Notes on a Minibinder for a FAS1-like Dehydratase Domain

The surface covered by this binder has two parts. One is a β-strand whose backbone is free to pair with a strand from a partner, and whose side chains are a mix of charged, polar and aromatic groups. The other is a neighbouring patch of helix and loop, where greasy side chains and prolines sit beside charged ones. The target is a FAS1-like dehydratase domain-containing protein from Actinomycetes, and the binder is a minibinder of 89 residues. Every structure and every outcome described here was computed; none was measured in a laboratory.

Target sequence: MALNVACVGKSYPPSEPYEVGREKIWEFANAIRDPNPVYRDPEAARAHGHPDVIAPPSFPMVISLEAERQVVYDPELGARDQVRFVHREQRFAYRRPIRAGDVLTVTVSIAAIDIIGDNDVITFESRIDAGGDEHVCTAKSTFVMFDPERKGEPAP

Starting binder sequence: MKKTKSKEVTSKKGNRYRVELIYERKGNIVDVSLLVFRIFDDGEEQEVFFIFIRALADGPLEDLRLIAEMLLEAVKKEISFLYPIRYVN

Predicted structure:
Amino acid sequence: MALNVACVGKSYPPSEPYEVGREKIWEFANAIRDPNPVYRDPEAARAHGHPDVIAPPSFPMVISLEAERQVVYDPELGARDQVRFVHREQRFAYRRPIRAGDVLTVTVSIAAIDIIGDNDVITFESRIDAGGDEHVCTAKSTFVMFDPERKGEPAP
Amino acid sequence: MKKTKSKEVTSKKGNRYRVELIYERKGNIVDVSLLVFRIFDDGEEQEVFFIFIRALADGPLEDLRLIAEMLLEAVKKEISFLYPIRYVN
């Protein structure tokens, strides 16, 4: 099965706003075992010039992937229900750190659809904005589409 | 400045992986790359995952390496970054 390449360049409406709370930042920093006080102590963050605790650099992965997951349900794209997407590549480019108090929206577009071997490969580009118009980060996520009925072939 | 660190990990399924971290500081910009290679029984390697972060440098090098080491441990525990199209909650 092949994804609809005519969808390359298609852009989707911005996500619902996501408010970044200190508690979510603490949870993420603890899960990755990063002890840096800028993720936990507002005074430490202010000493480094930030208005509040900041999120670790990999923090937006969950936000962008959730927004991208919604795009995968677009019937025009033609993805089958049974196939699996394997996350192959992730890129983030920051204009500034994400911080507590940010209200983020994610705008997804389809940057590329390729075929590598027998598999479709899709790349999403996500623009992450704070307050509706301040660009904070651009994320790019690349997924390889696998047919779960192919036996004996190892997943990546 | 550029630093590279590599570590072999084994998944819960018993599959072998090599995880490579590349840290590069270019003035105010830090690039961090994490590459995951599957190692097959014949020693052949295939790149199976890549994450790249470009950010402003405002902390010590050790902090960024600590983040990368914790991403390595997360990869060991969550070796597949699978997000099925029919992702159910």
């Amino acid at each position: 099965m092949a994804l609809n390449v005519a969808c390359v360049g298609k852009s989707y409406p911005p996500s619902e706003p996501y408010e970044v709370g200190r508690e979510k930042i603490w949870e993420f920093a603890n899960a990755i075992r990063d002890p840096n006080p800028v993720y936990r102590d507002p005074e430490a963050a202010r000493a480094h010039g930030h208005p509040d605790v900041i999120a670790p650099p990999s923090f937006p992965m969950v936000i962008s992937l959730e927004a991208e997951r919604q795009v995968v349900y677009d019937p025009e794209l033609g993805a089958r229900d049974q196939v699996r997407f394997v996350h192959r590549e992730q890129r983030f480019a920051y204009r500034r750190p994400i911080r507590a108090g940010d209200v983020l929206t994610v705008t997804v577009s389809i940057a590329a659809i390729d075929i590598i071997g027998d598999n479709d490969v899709i790349t999403f580009e996500s623009r992450i904005d704070a307050g509706g118009d301040e660009h904070v980060c651009t994320a790019k996520s690349t997924f390889v589409m696998f047919d779960p009925e192919r036996k004996g072939e190892p997943a990546p | 400045m550029k630093k590279t660190k590599s570590k072999e990990v084994t998944s819960k399924k018993g599959n072998r992986y090599r995880v490579e971290l590349i840290y590069e500081r270019k003035g105010n910009i830090v690039d961090v790359s994490l590459l995951v290679f599957r190692i097959f029984d014949d020693g052949e390697e295939q790149e199976v995952f890549f994450i790249f972060i470009r950010a402003l440098a405002d902390g010590p090098l050790e902090d960024l390496r600590l983040i990368a080491e914790m991403l390595l441990e997360a990869v060991k525990k969550e070796i597949s970054f699978l997000y099925p199209i029919r992702y159910v909650n």

In the starting design, strand 4 of the binder ran along the target strand from H87 to Y94. The backbones of binder residues F50, F52 and R54 paired with the target backbone at R88, Q90, F92 and Y94. Side chains along a strand point alternately to opposite faces, so neighbours there can meet quite different surroundings. Binder F49 lay against target H87 and R88, and binder I53 against P57, F92 and Y94. Helix 1 of the binder covered the second patch: D63 hydrogen-bonded to target N36, L66 touched P35, I67 touched P57, and M70 rested on I32 and R33. Each candidate below altered the running best, which at first was this starting design.

The first candidate carried a single mutation, F49D. The phenylalanine it removed had been covering target H87 and the long side chain of R88. The change was predicted to be severely damaging, and the starting design remained the running best. The model could not place the altered binder dependably, so no new contacts can be read. A likely reason is that aspartate is too small and too polar to replace the broad greasy contact of phenylalanine, even with an arginine close by.

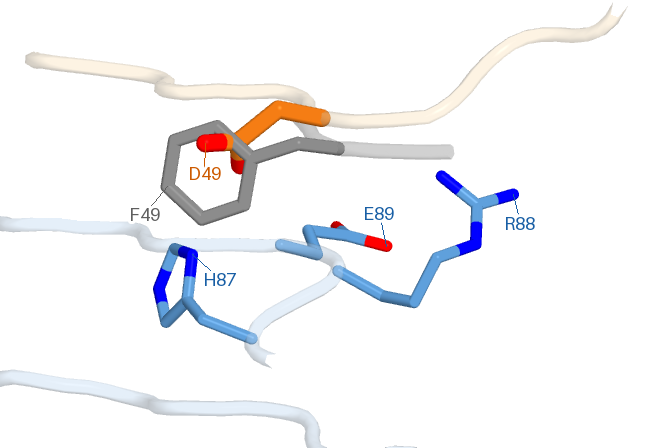
F49D on the binder, with target residues H87, R88 and E89; the old side chain is gray, the new one orange and the target blue. Dashes in these pictures mark polar contacts in a single prediction; the text goes by what most predictions agree on, which may be fewer bonds.

The next candidate was F40I+D63E+P84Y. F40 and P84 had no steady contact with the target, while D63 held its hydrogen bond to target N36. The set was predicted to be harmless but no improvement, so it was not carried forward. The binder settled in a slightly different pose, where E63 reached target I32, P56, P57 and S58, hydrogen-bonding to S58, while its backbone bonded to D34. One possible reason for the lack of gain is that glutamate, like aspartate, brings a negative charge close to the target's own D34.

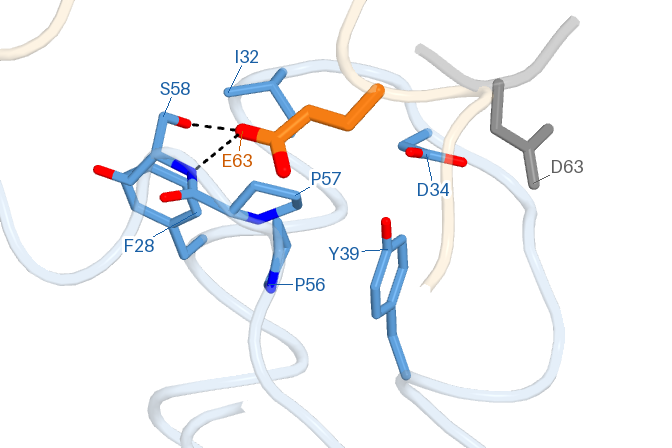
D63E, with the old binder laid onto the new pose, beside target residues F28, I32, D34, Y39, P56, P57 and S58.

F81N came next, in a binder loop where F81 made no steady contact with the target. The mutation was predicted to be tolerated, with a ranking about level with the running best, which stayed in place. N81 made no steady contact either. The pose moved, and binder R86 came near target R84, two positive charges side by side. The simplest inference is that a side chain with no partner on the target has little to lose when it is exchanged.

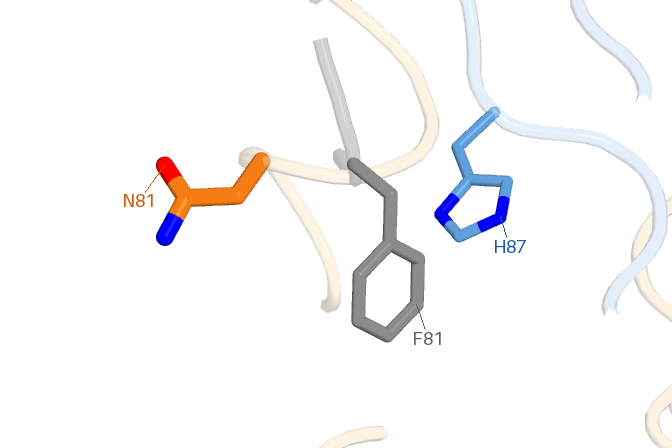
F81N on the binder, with target residue H87.

E47Q tested a charge on strand 4. E47 formed a salt bridge with target R88, lay along its side chain, and also bonded to it through the binder's backbone. The loss of that charge was predicted to be harmless: the candidate ranked about the same, and the running best did not change. Q47 kept only a slight contact with target E89, while the backbone of the neighbouring V48 took up a hydrogen bond to R88. That replacement bond may have helped to offset the lost salt bridge.

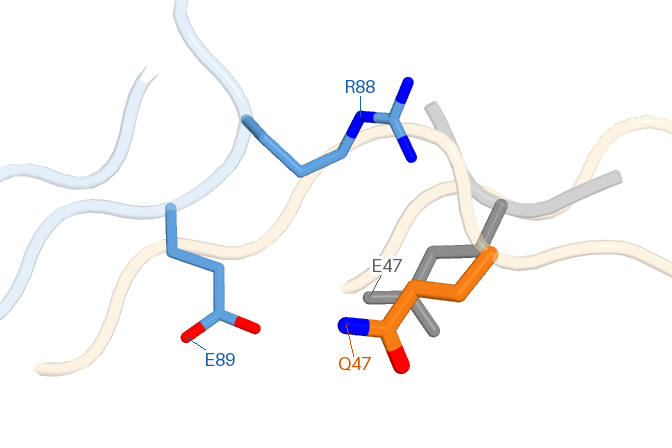
E47Q on the binder, with target residues R88 and E89.

The candidate F50Y+R54Q+R86K put two mutations on the pairing strand and one in a loop. F50 paired through its backbone with target R88 and Q90, and its ring touched E89 and R91. R54 paired with F92 and Y94, and R86 had no steady contact. Together the mutations ranked worse, and they were dropped. No dependable pose emerged, so the contacts do not say which mutation was responsible.

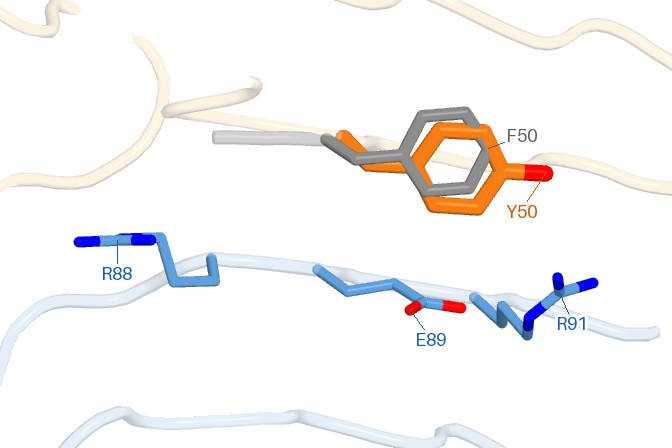
F50Y on the binder, with target residues R88, E89 and R91.

D63H returned to the helix position next to the target's loop, this time alone. In the running best, D63 had only its hydrogen bond to target N36. The histidine version was expected to be a far stronger binder, and D63H was carried forward as the new running best. The pose shifted, and H63 now rested against target I32, P56, P57 and S58, with hydrogen bonds to D34 and to both the side chain and the backbone of S58. Binder P60 also gained contact with P57, while I51 lost its contact with Q90. Probably the gain came from exchanging a negative charge near D34 for a ring that can both make greasy contact and hydrogen-bond.

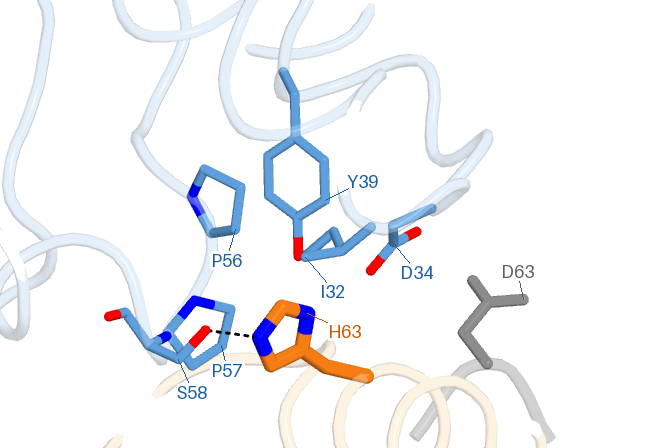
D63H, with the old binder laid onto the new pose, beside target residues I32, D34, Y39, P56, P57 and S58.

With H63 in place, F50Q+R54M+A55K went back to strand 4. F50 still paired with target R88 and Q90 and touched E89 and R91. R54 paired with F92 and Y94 and lay against A93, and A55 was only just in reach of Y94. This trio was predicted to be strongly harmful and was set aside. The new side chains could not be placed with confidence, and because three mutations were made at once, the damage cannot be assigned to any one of them.

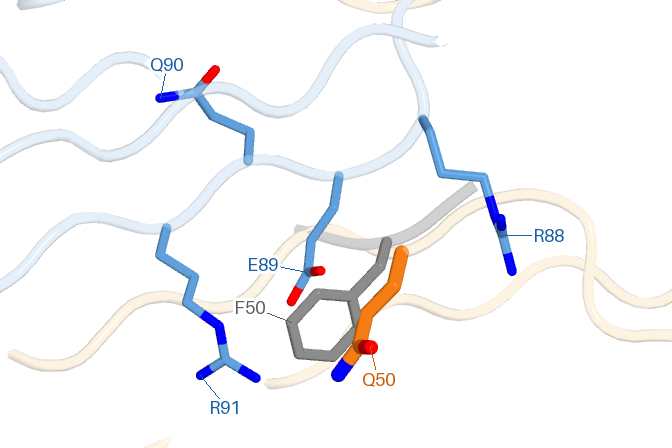
F50Q on the binder, with target residues R88, E89, Q90 and R91.

R54T+G59Y+M70Q combined one strand mutation with two on the helix. R54 had the contacts just described, G59 made slight contact with target P57, and M70 rested on I32. The candidate was expected to be a weaker binder, and the running best was kept. Yet its contacts looked plentiful. T54 preserved the strand pairing, Y59 reached target I54, P57, Y94 and P97 and bonded to the backbone of A55, and Q70 bonded to the backbone of A31 and I32. In the shifted pose, however, H63 lost its hydrogen bond to D34 and P60 lost P57. Those losses may have contributed, but the contacts do not settle the matter.

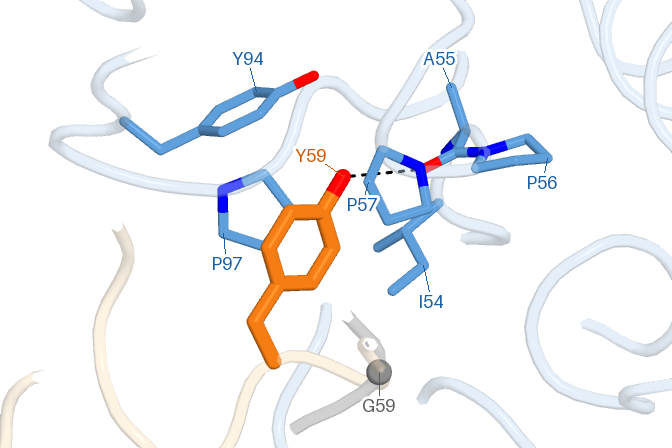
G59Y, with the old binder laid onto the new pose, beside target residues I54, A55, P56, P57, Y94 and P97.

E47D+F49M+F52Y changed three positions on strand 4. The backbone of E47 bonded to target R88, though its side chain now sat near the like-charged E89. F49 covered H87 and R88, while F52 paired with Q90 and F92 and touched R91. The combination ranked far worse and was discarded. No reliable pose was found, and nothing here separates the three effects.

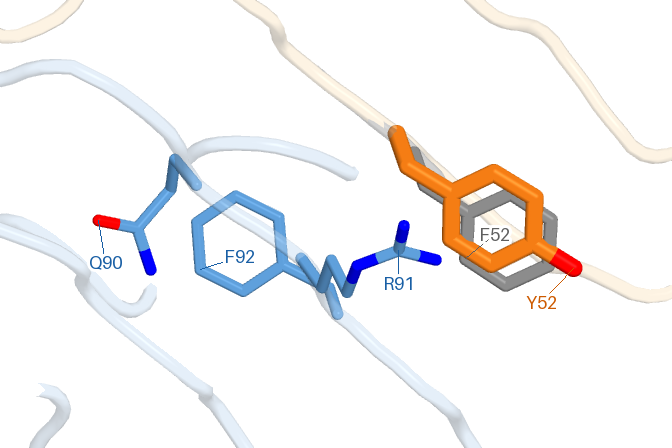
F52Y on the binder, with target residues Q90, R91 and F92.

In K13R+F52L+I53Y, K13 had no steady contact with the target. F52 paired with target Q90 and F92 and touched R91, and I53 lay against P57, F92 and Y94. The result was predicted to be heavily damaging, so the running best stood. Here the modelled contacts looked largely intact: L52 kept its pairing and its touch on R91, and Y53 met P57, S58 and F92, though it no longer met Y94. H63 lost its contact with the S58 side. Such small changes do not explain so large a drop.

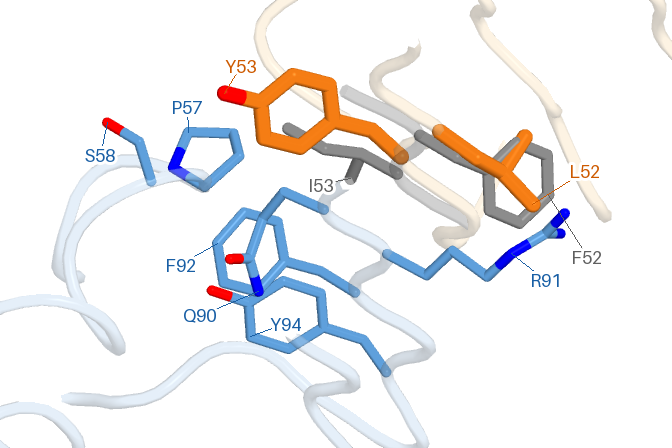
I53Y and F52L on the binder, with target residues P57, S58, Q90, R91, F92 and Y94.

F50L+L66H+M70L came next. F50 had its backbone pairing with target R88 and Q90 and its contacts with E89 and R91, L66 touched D34, and M70 rested on I32. This candidate ranked better, and all three mutations joined D63H in the new running best. L50 kept the pairing and its contact with E89 but gave up R91. H66 bonded to the backbone of R33 and lay against D34 and P35, and L70 covered both I32 and R33. Elsewhere, binder E73 formed a salt bridge with R33, and Y83 reached P156. The polar histidine beside a polar loop is a plausible contributor, but the three mutations were never tested apart.

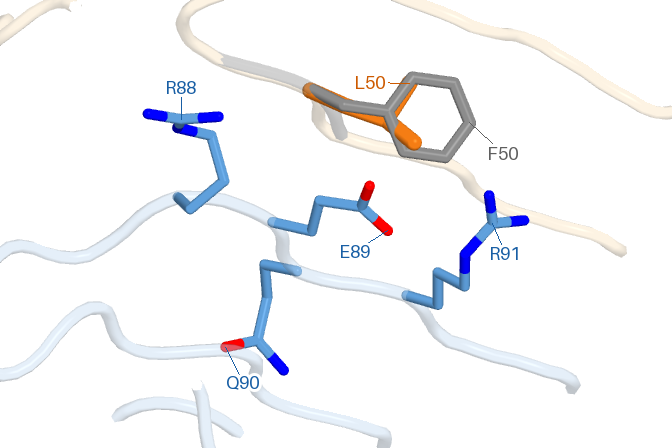
F50L on the binder, with target residues R88, E89, Q90 and R91.

I51S+H63V+L70Y then altered the new running best. I51 was barely in contact with target Q90. H63 had its contacts with I32, P56, P57 and S58 and its hydrogen bonds to D34 and S58, and L70 lay on I32 and R33. The set was predicted to be severely harmful and was rejected. The pose was not dependable. Valine cannot hydrogen-bond through its side chain, so the loss of H63's bonds is a reasonable suspect, though not an isolated one.

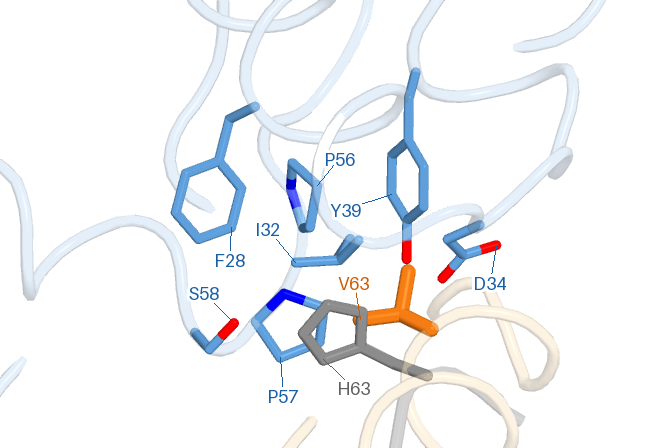
H63V laid onto the earlier design's pose, beside target residues F28, I32, D34, Y39, P56, P57 and S58.

I85L was a small exchange in a binder loop, where I85 touched target R88, I116 and V144. It was predicted to be tolerated, with no real change in rank, and the running best kept its isoleucine. The pose shifted, L85 rested on H87 instead, and Y83 let go of P156. Leucine and isoleucine are alike in size and greasiness, which fits the level result.

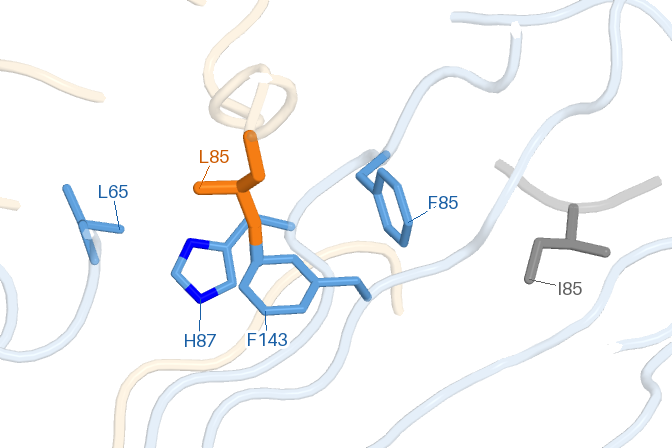
I85L, with the old binder laid onto the new pose, beside target residues L65, F85, H87 and F143.

V88A, near the end of the binder chain, trimmed a side chain that only grazed target I116. The mutation was predicted to be harmless, neither better nor worse, and was not adopted. A88 made no steady contact, and so slight a contact probably contributed little to begin with.

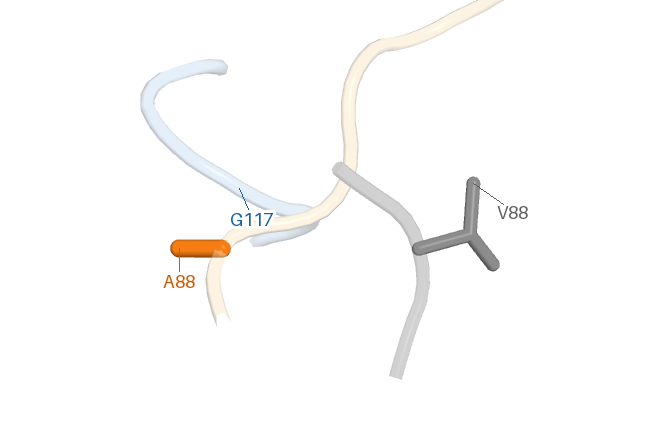
V88A, with the old binder laid onto the new pose, beside target residue G117.

F49G+I53V+P60E removed bulk at two strand positions and put a charge on the helix. F49 covered target H87 and R88, I53 lay against P57 and Y94, and P60 touched P57. The candidate was expected to be a far weaker binder, and the running best was retained. No trustworthy pose came out. Lost greasy contact is the likely theme, since all three old side chains had supplied some, but their shares are unknown.

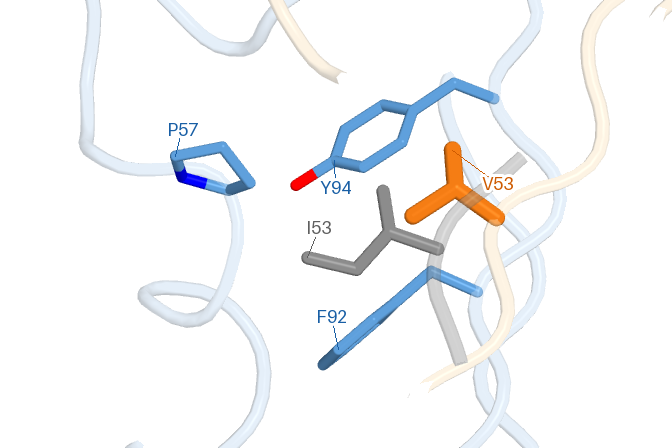
I53V on the binder, with target residues P57, F92 and Y94.

The best design overall was therefore the starting binder with D63H+F50L+L66H+M70L, and it was predicted to bind far more strongly than the start.

Final binder sequence: MKKTKSKEVTSKKGNRYRVELIYERKGNIVDVSLLVFRIFDDGEEQEVFLIFIRALADGPLEHLRHIAELLLEAVKKEISFLYPIRYVN

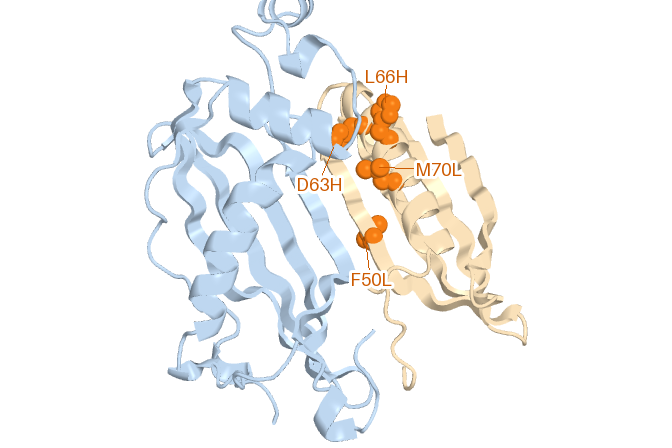
The whole final complex, with the target in pale blue, the binder in pale orange, and the side chains that differ from the start as orange spheres.

What does this target want from a binder? The predictions favor a strand that pairs with the target backbone from R88 to Y94, held in the final design by binder positions 50, 52 and 54. Position 49 calls for a large greasy side chain over H87 and R88: aspartate alone was strongly damaging, and methionine and glycine appeared only in sets that fell far behind. Phenylalanine at 52 and isoleucine at 53 are the safer choices, since every set that changed them did far worse, although neither was tested alone. At 50, leucine arrived with a favorable set, while tyrosine and glutamine appeared in unfavorable ones.

On the helix, position 63 gives the clearest lesson. The predictions favor histidine, which can touch I32 and the prolines while hydrogen-bonding to D34 and S58. Acidic residues there ranked lower, and valine appeared only in a failed set. Histidine at 66 and leucine at 70 are favored as part of a group, with their separate shares unknown; glutamine and tyrosine at 70 came only in sets that lost ground. Positions 47, 81, 85 and 88 each tolerated the one single mutation tried there, so they look like less urgent places to search. The main things to avoid are a small acidic residue at 49, an acidic residue near D34, and several simultaneous changes along the pairing strand. A fuller list of contacts is no guarantee either, as two of the weaker candidates showed.